Nanobody design against a Streptomyces PASTA domain-containing protein

Target, a PASTA domain-containing protein from an unclassified Streptomyces: MTVVDLSSDTGYSRHLASVTASVTGVTVVPDVRGDTRAQASLAVTAAGYALGTVSTTVDCDSVDRVRSQNPGAGTPGPPGSTVSITLGKKPAPPRICE

Starting nanobody, numbered sequentially along the chain: QVQLVESGGGLVQAGGSLRLSCAASGFTISGYRMRWYRQAPGKEREWVAAITEDLDTTYYADSVKGRFTISRDNAKNTVYLQMNSLKPEDTAVYYCNVVRVSDGYQYSLYWGQGTQVTVSA

The two are predicted to dock like this:
């Protein structure tokens, strides 16, 4: 009885039981630090999450790239949950990046 | 007295690897952003890599991404640059740089004297 086939069912049960997430295989938040916004969006959605808030902060080493993310890389979460990112940006004039 | 001393440079054939070290004395590197720069003869100094002060996030110039890895060991007060798949265009003097980050702004504080890397074809 392998209902596995119920368990194929199994796939069904996994879908149902995990409230979908853990039965289909654990997907963890990817590490998108250093990615562009477009790369981060692609990676987040490919992992089954949605892109959340996109904020900016002054950081000359990460201009237009992800400086930080929430939740952090490796965090498990349910499908469709959000990953928010903070991008670096240049300081306001008259300051410049060296 | 603050000092940054780079080491580990040398002559290597294309495709080879080197690991540079930047040993700090006179202060602790914990909490500081650290950067590597390089300068080839006749060229301007070029940013290579950075490791952030808070989360050890790493950033790389496009020309080295995938080949170079910056890391730090706070217990040894040392920053590293692992350089793999070296190319002749990587030939340069490599410098370590300490950055103070305050209110999101970054200020270069200290520079090392550099270590030569020469990659032969």
């Amino acid at each position: 009885m392998t209902v596995v086939d119920l368990s194929s069912d199994t796939g069904y049960s996994r879908h149902l039981a995990s409230v979908t997430a853990s039965v289909t295989g654990v997907t963890v938040v990817p590490d998108v630090r250093g990615d562009t916004r477009a790369q981060a969006s692609l990676a987040v959605t490919a992992a089954g999450y949605a892109l959340g808030t996109v904020s900016t902060t002054v950081d000359c080493d990460s201009v237009d790239r992800v400086r930080s993310q929430n939740p952090g890389a490796g965090t498990p979460g349910p499908p469709g949950s959000t990953v928010s990112i903070t991008l670096g940006k240049k300081p306001a004039p008259p300051r410049i990046c060296e | 007295q603050v000092q940054l001393v780079e080491s580990g440079g040398g002559l290597v054939q294309a495709g080879g690897s080197l690991r540079l070290s930047c040993a700090a004395s006179g202060f602790t590197i914990s909490g500081y952003r650290m950067r590597w720069y390089r300068q080839a003869p006749g060229k301007e100094r070029e940013w290579v890599a950075a490791i952030t002060e808070d989360l050890d996030t790493t950033y790389y110039a496009d020309s080295v991404k995938g080949r170079f890895t910056i890391s730090r060991d706070n217990a040894k007060n040392t920053v590293y640059l692992q350089m793999n798949s070296l190319k002749p265009e990587d030939t340069a003097v490599y410098y370590c740089n300490v950055v103070r980050v305050s209110d999101g702004y970054q200020y270069s504080l200290y520079w090392g004297q550099g270590t030569q890397v020469t990659v032969s074809a």

All structures and effects on binding described here were computed, and none was tested by experiment.

1. The first trial made Y59F in CDR2 and V99T in CDR3 of the starting design. Binder Y59 lay against target G34, D61 and S62 and hydrogen-bonded to the target's V66 backbone, while V99 had no stable contact. The variant ranked far higher and became the baseline. F59 lost the hydrogen bond but added packing against target V66 and R67, and binder W47 came to rest on target D61. Removing the hydroxyl may have let the ring sit more closely, though T99, still off the interface, could have contributed indirectly.

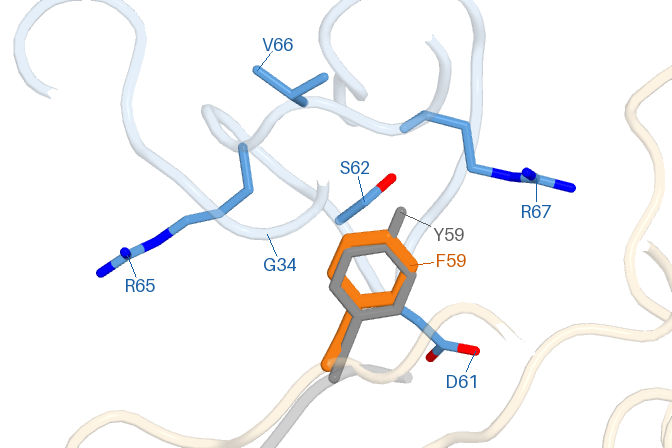
Y59F beside target G34, D61, S62 and R65 to R67, with the old side chain gray, the new one orange and target residues blue. These views use one predicted model apiece and draw its polar contacts as dashes; a bond that most other predictions lack is treated as absent in the text.

2. Next came R33L in the binder's CDR1 and D54Q in CDR2. Binder R33 formed salt bridges with target D59 and D61 and lay near the like charge of target R67, with which binder D54 paired. This design ranked far lower, and no reliable binding pose emerged. Both new side chains are neutral, so lost charge pairing was the likely cause.

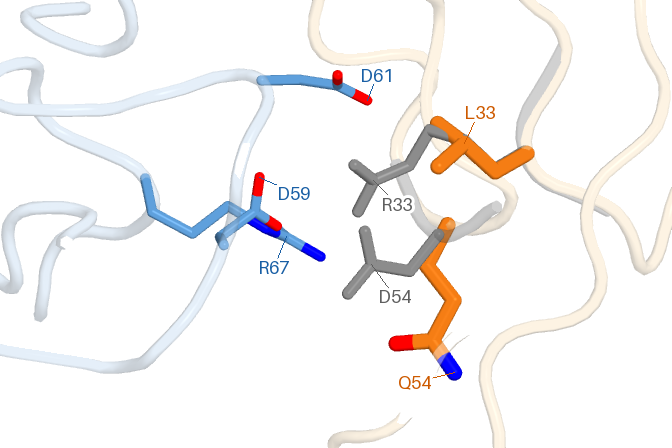
R33L and D54Q overlaid on the baseline pose, with target D59, D61 and R67.

3. L55Q in CDR2 was paired with Y105R in CDR3. Binder L55 only grazed target R33, and Y105 packed against target R95. The pair ranked higher, and both replacements were carried forward. Q55 remained in marginal contact, while R105 put a positive charge near target R95, which is normally unfavorable. These contacts did not explain the gain.

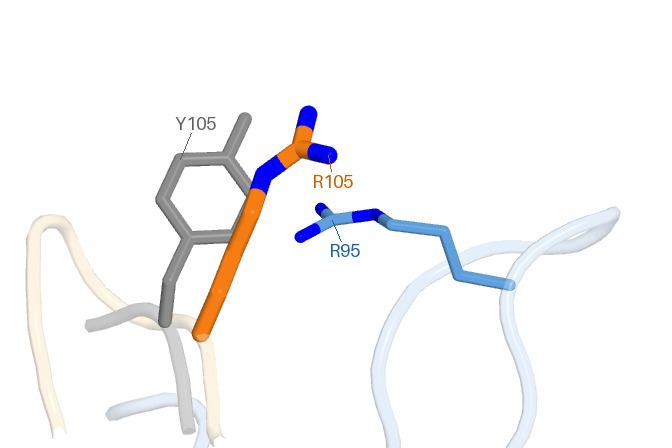
Y105R beside target R95.

4. Q55S and T57P both altered CDR2. Binder Q55 brushed target R33, whereas T57 packed against that arginine and hydrogen-bonded to it. The result ranked far below the baseline. S55 made no lasting contact, and P57 kept only the packing. Binder D56 gained a salt bridge to target R33, but T52, E53 and D54 all lost their hold on target R67. Proline restricts the backbone and may have reshaped the loop, although the serine's part could not be separated.

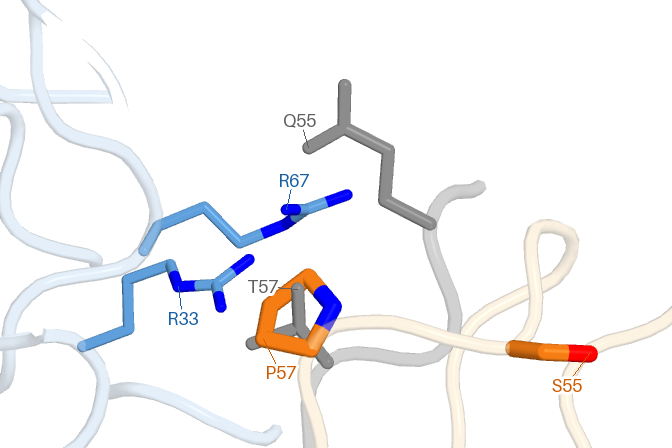
T57P and Q55S with target R33 and R67.

5. This trial combined A50M in CDR2 with G104Q in CDR3. Binder A50 packed on target D61, and G104 lay at the edge of contact with target V58 and R95. The variant ranked far lower and could not be placed on the target with confidence. The long methionine may have fitted poorly beside D61, or CDR3 may have needed the backbone freedom of glycine.

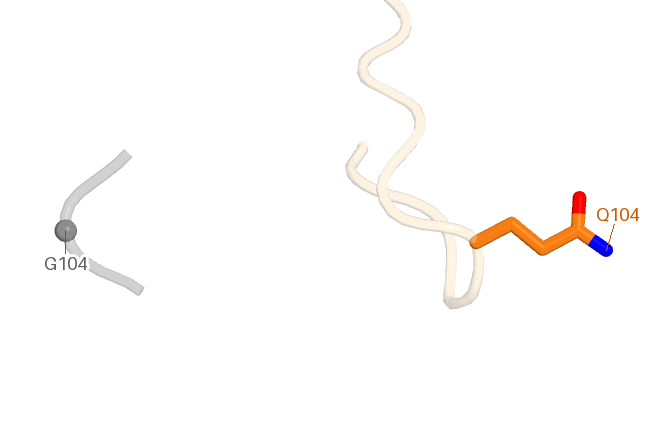
G104Q overlaid on the baseline pose, with no target residue near enough to be drawn.

6. T57P was tried with Q106S in CDR3. Binder T57 had packing and a hydrogen bond with target R33, and Q106 hydrogen-bonded to the backbone of target C60. Together they ranked far lower, leaving the pose uncertain. Serine probably lacked glutamine's reach, and a second poor result with P57 added to the suspicion that proline disturbed CDR2.

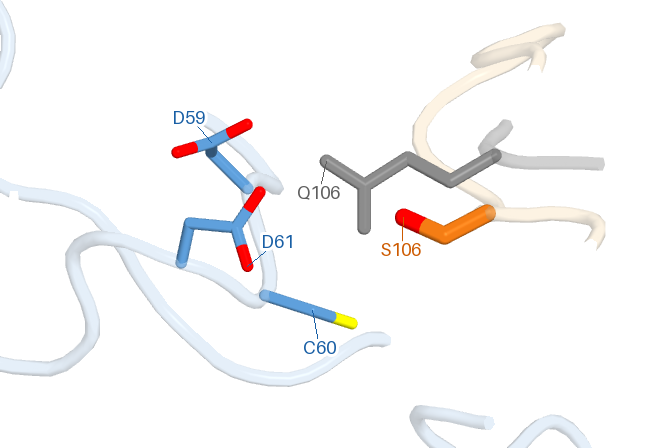
Q106S with target D59, C60 and D61.

7. A50F and F59M changed two CDR2 residues that both touched target D61. In this baseline, binder F59 also covered target G34, S62 and R65 to R67. The design ranked far lower, with no dependable model of the complex. A flexible methionine would be a poor substitute for that broad, flat contact, and a rigid ring at binder position 50 may have crowded D61.

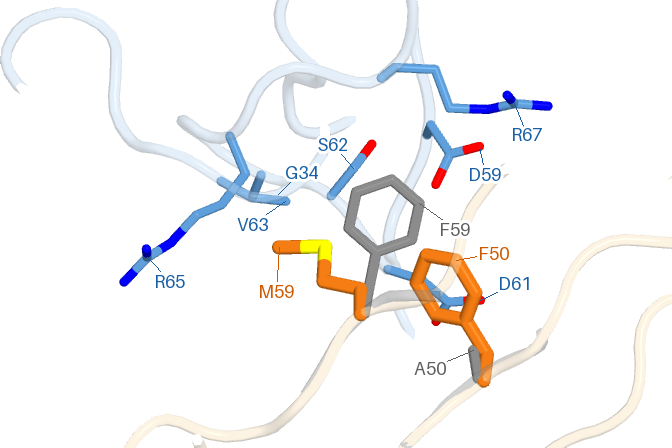
F59M and A50F overlaid on the baseline pose, with target G34, D59, D61, S62, V63, R65 and R67.

8. R35Y in CDR1 accompanied T52M in CDR2. Binder R35 made a salt bridge with target D61, and T52 packed against target R67. Far lower in rank, this variant had no convincing pose. Tyrosine cannot balance the aspartate's charge, and methionine may not have suited the space beside R67. Either could account for the drop.

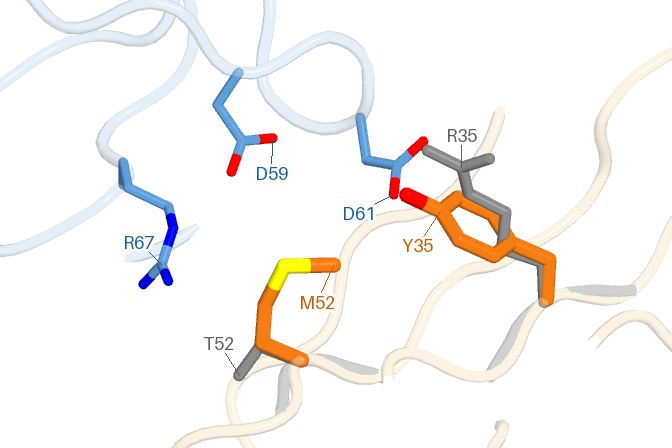
R35Y and T52M overlaid on the baseline pose, with target D59, D61 and R67.

9. Q55S was combined with F59Y, a return to the starting residue. Binder Q55 was in slight contact with target R33, and F59 spanned target G34, D61, S62 and R65 to R67. The combination ranked far lower and gave no trustworthy pose. This agreed with the first trial in suggesting that the ring was better without a hydroxyl. However, S55 had also appeared in trial 4 and might have been responsible.

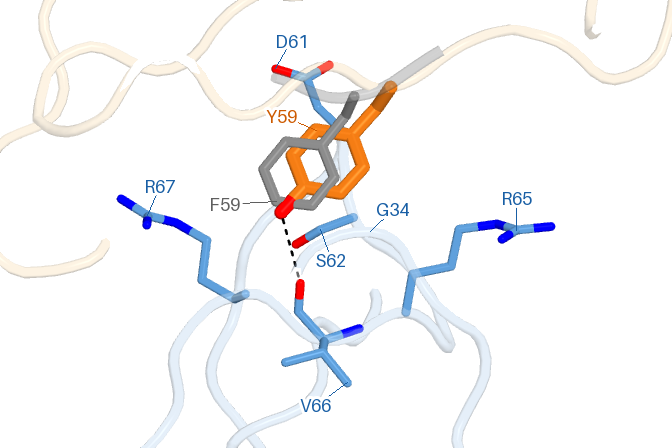
F59Y with target G34, D61, S62, R65, V66 and R67.

10. The replacements here were T52E and G104A. Binder T52 rested on target R67, while G104 barely reached target V58 and R95. The variant fell far below the baseline in rank, and its placement was unresolved. Glutamate could in principle pair with R67, but binder E53 and D54 already did so, and another acid may have repelled them at the cost of threonine's packing. Alternatively, even alanine may have constrained CDR3 too much.

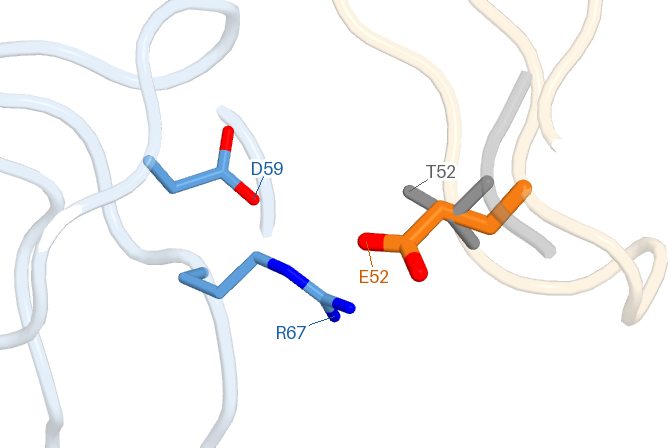
T52E overlaid on the baseline pose, with target D59 and R67.

11. A50L and T57V were made together in CDR2. Binder A50 sat against target D61, and T57 both packed on and hydrogen-bonded to target R33. This design ranked higher and became the baseline. The pose shifted, with L50 still on D61 and V57 packing against both target R33 and R67. Binder D54 gained a backbone hydrogen bond to target R67, and Q55 gained one to target R33, along with packing on target S68. Binder W47 and F59 left D61, and F59 also left target V66.

Valine has threonine's shape without the hydroxyl, which may have suited the nonpolar stems of the two arginines. Leucine was accepted where variants containing methionine or phenylalanine had ranked far lower, so shape may have mattered at position 50, though the accompanying replacements differed each time.

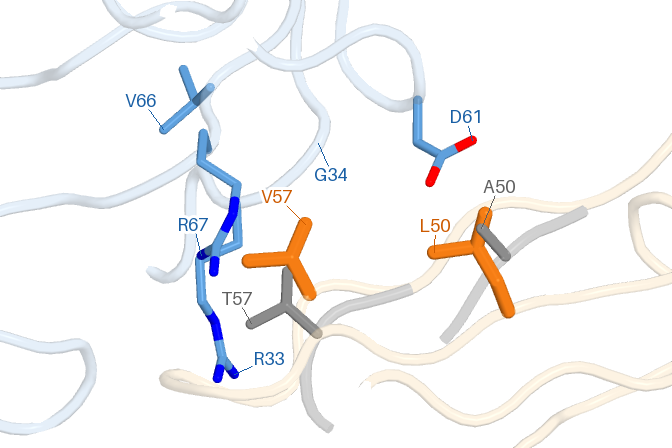
T57V and A50L with target R33, G34, D61, V66 and R67.

12. T52Q was paired with G104F. Binder T52 still packed on target R67, and G104 now made a backbone hydrogen bond to target R95. The pair ranked far lower, without a credible pose. Glutamine lacks threonine's compact branch, and giving residue 104 a side chain may have changed the backbone geometry needed to meet R95.

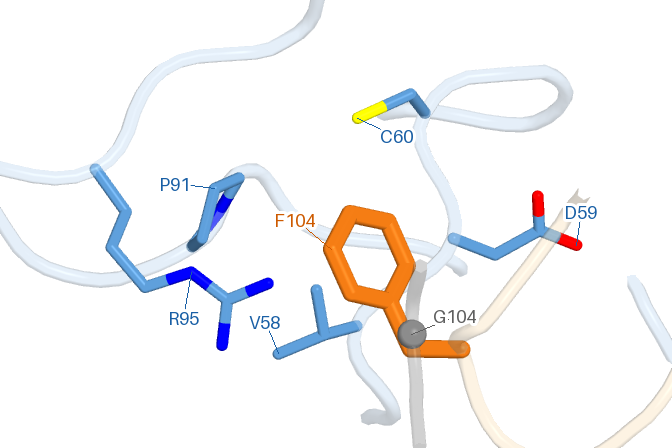
G104F with target V58, D59, C60, P91 and R95.

13. T52S and V57D acted on two binder residues that packed against target R67, with V57 also touching target R33. The result ranked far lower, and no binding arrangement was predicted with confidence. Serine removed a methyl group, and aspartate exchanged a nonpolar surface for a charge. Although an acid between two arginines looks attractive, packing against their stems may have been worth more.

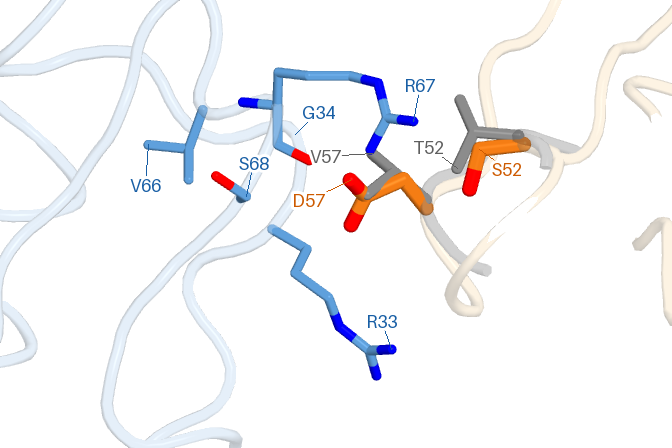
V57D and T52S overlaid on the baseline pose, with target R33, G34, V66, R67 and S68.

14. R33N and R35L replaced two arginines in the binder's CDR1. Both formed salt bridges with target D61, and binder R33 also paired with target D59. This variant ranked far lower and lacked a well-defined pose. Neither new residue is charged, so the target's acidic loop was probably left without its partners. Any relief of repulsion between binder R33 and target R67 was apparently insufficient.

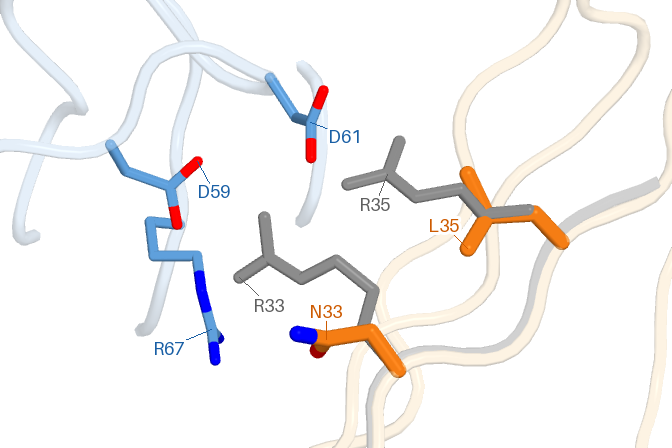
R33N and R35L overlaid on the baseline pose, with target D59, D61 and R67.

15. D56P in CDR2 was tested with G104L. Binder D56 hardly touched target R33, while the G104 backbone hydrogen-bonded to target R95. The design ranked far lower, and its position on the target was uncertain. Both replacements limit the conformations a backbone can adopt, so a change in the shape of either loop was plausible.

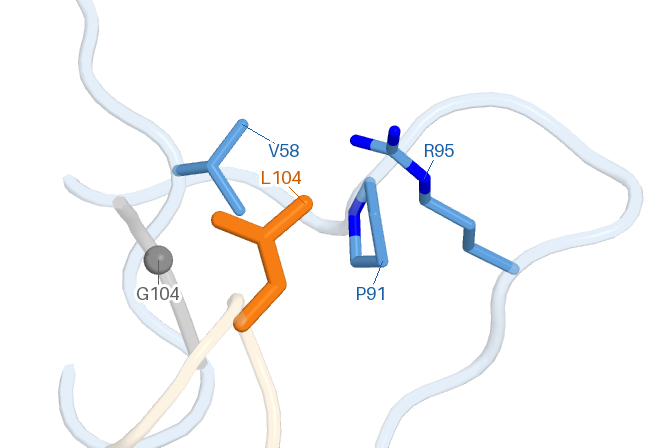
G104L with target V58, P91 and R95.

16. D56G came with F59W. Binder D56 was peripheral to target R33, and F59 now packed on target G34, S62 and R65. These replacements ranked far lower and yielded no reliable complex. Tryptophan may have been too large for a site that seemed to favor phenylalanine over both tyrosine and methionine. Glycine could also have loosened CDR2.

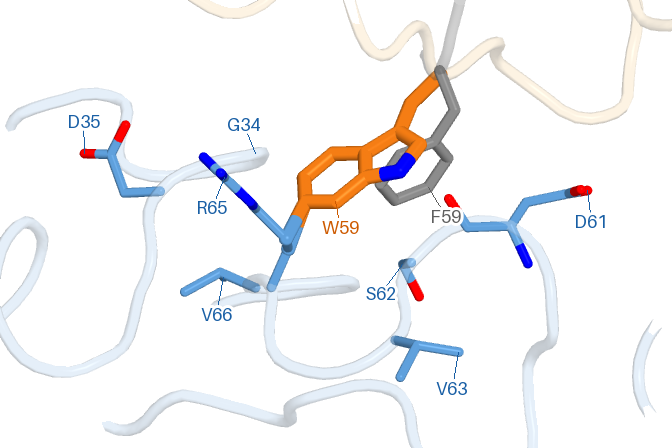
F59W with target G34, D35, D61, S62, V63, R65 and V66.

17. T52P and Q55T both lay in CDR2. Binder T52 packed on target R67. Q55 rested on target S68, hydrogen-bonded to the target's Q69 backbone, and used its own backbone to bond to target R33. The variant ranked far lower, with no settled pose. Threonine was probably too short to reach Q69, and proline may have distorted the stretch that held R67.

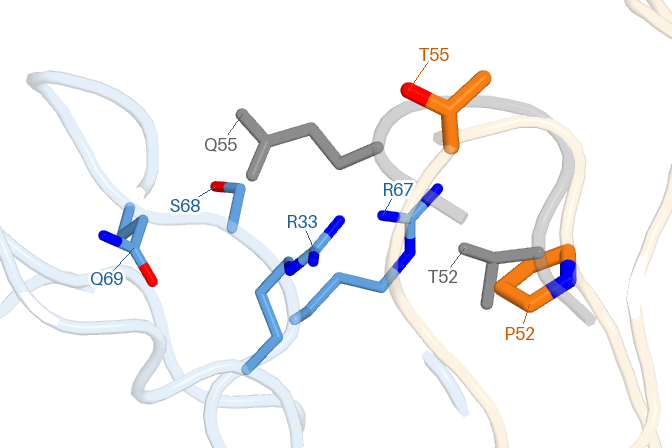
Q55T and T52P overlaid on the baseline pose, with target R33, R67, S68 and Q69.

18. D56Y was joined by V57T, which restored the starting residue. Binder D56 skimmed target R33, and V57 packed on target R33 and R67. The outcome ranked far lower, and the pose was doubtful. Threonine had been compatible with binding poses in earlier baselines, so the loss of D56 was a reasonable suspect, although T57 may also have fitted poorly in combination with L50.

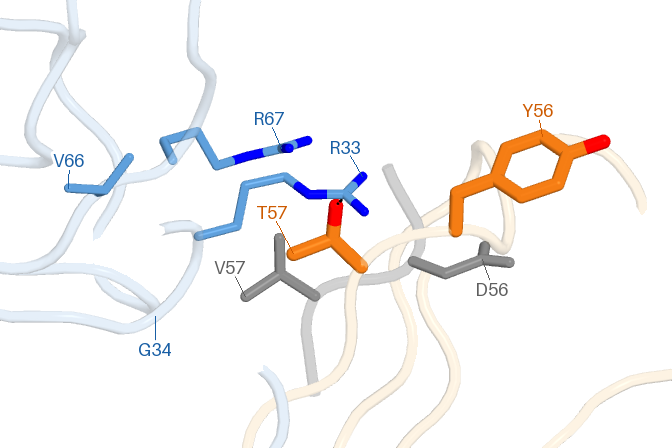
V57T and D56Y with target R33, G34, V66 and R67.

19. The binder received R33L and D56A. Its R33 paired with target D59 and D61, while D56 made only glancing contact with target R33. This design ranked far lower and produced no confident placement. As in trials 2 and 14, lost salt bridges offered a likely explanation. Any cost of replacing D56 was not apparent from its contacts.

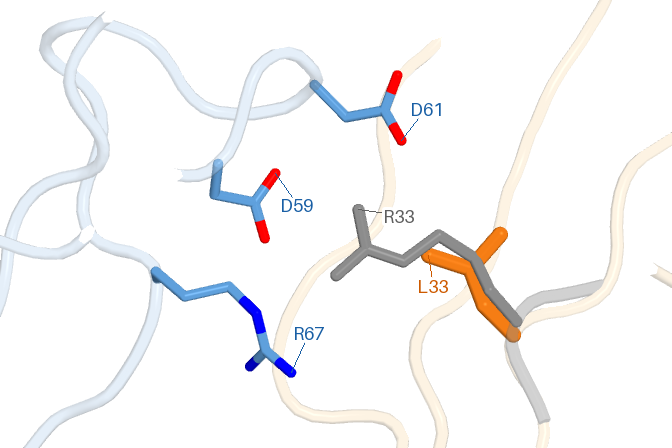
R33L overlaid on the baseline pose, with target D59, D61 and R67.

The best design was that of trial 11, which ranked far higher than the start and had a confidently predicted interface. It carried A50L, L55Q, T57V, Y59F, V99T and Y105R.

Final sequence: QVQLVESGGGLVQAGGSLRLSCAASGFTISGYRMRWYRQAPGKEREWVALITEDQDVTFYADSVKGRFTISRDNAKNTVYLQMNSLKPEDTAVYYCNVTRVSDGRQYSLYWGQGTQVTVSA

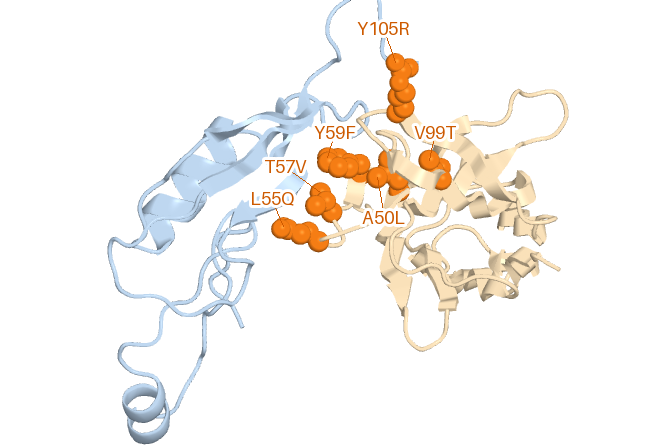
The whole final complex, with the target pale blue, the binder pale orange and side chains that differ from the start as orange spheres.

The predictions favored a binder that matched two neighboring charged features of this target. Binder R33 and R35 supplied positive charges for the target's D59 and D61 loop, with Q106 adding a hydrogen bond to D61. Binder E53 and D54 supplied negative charges for R67 on a target strand.

Around those pairs, the models preferred closely fitted packing from the binder: leucine at 50 against target D61, threonine at 52 against target R67, valine at 57 against target R33 and R67, and phenylalanine at 59 over target G34, S62 and R65. Binder Q55 provided polar reach to target S68 and Q69, and G104 offered its backbone to target R95.

The predictions argued against neutralizing the salt bridges, putting proline in CDR2, changing the ring at binder position 59, or replacing binder T52, Q55, D56 or G104. Every trial changed two residues at once, so these preferences remain inferences, best supported where several different replacements accompanied a much lower rank, as at binder T52, D56 and G104.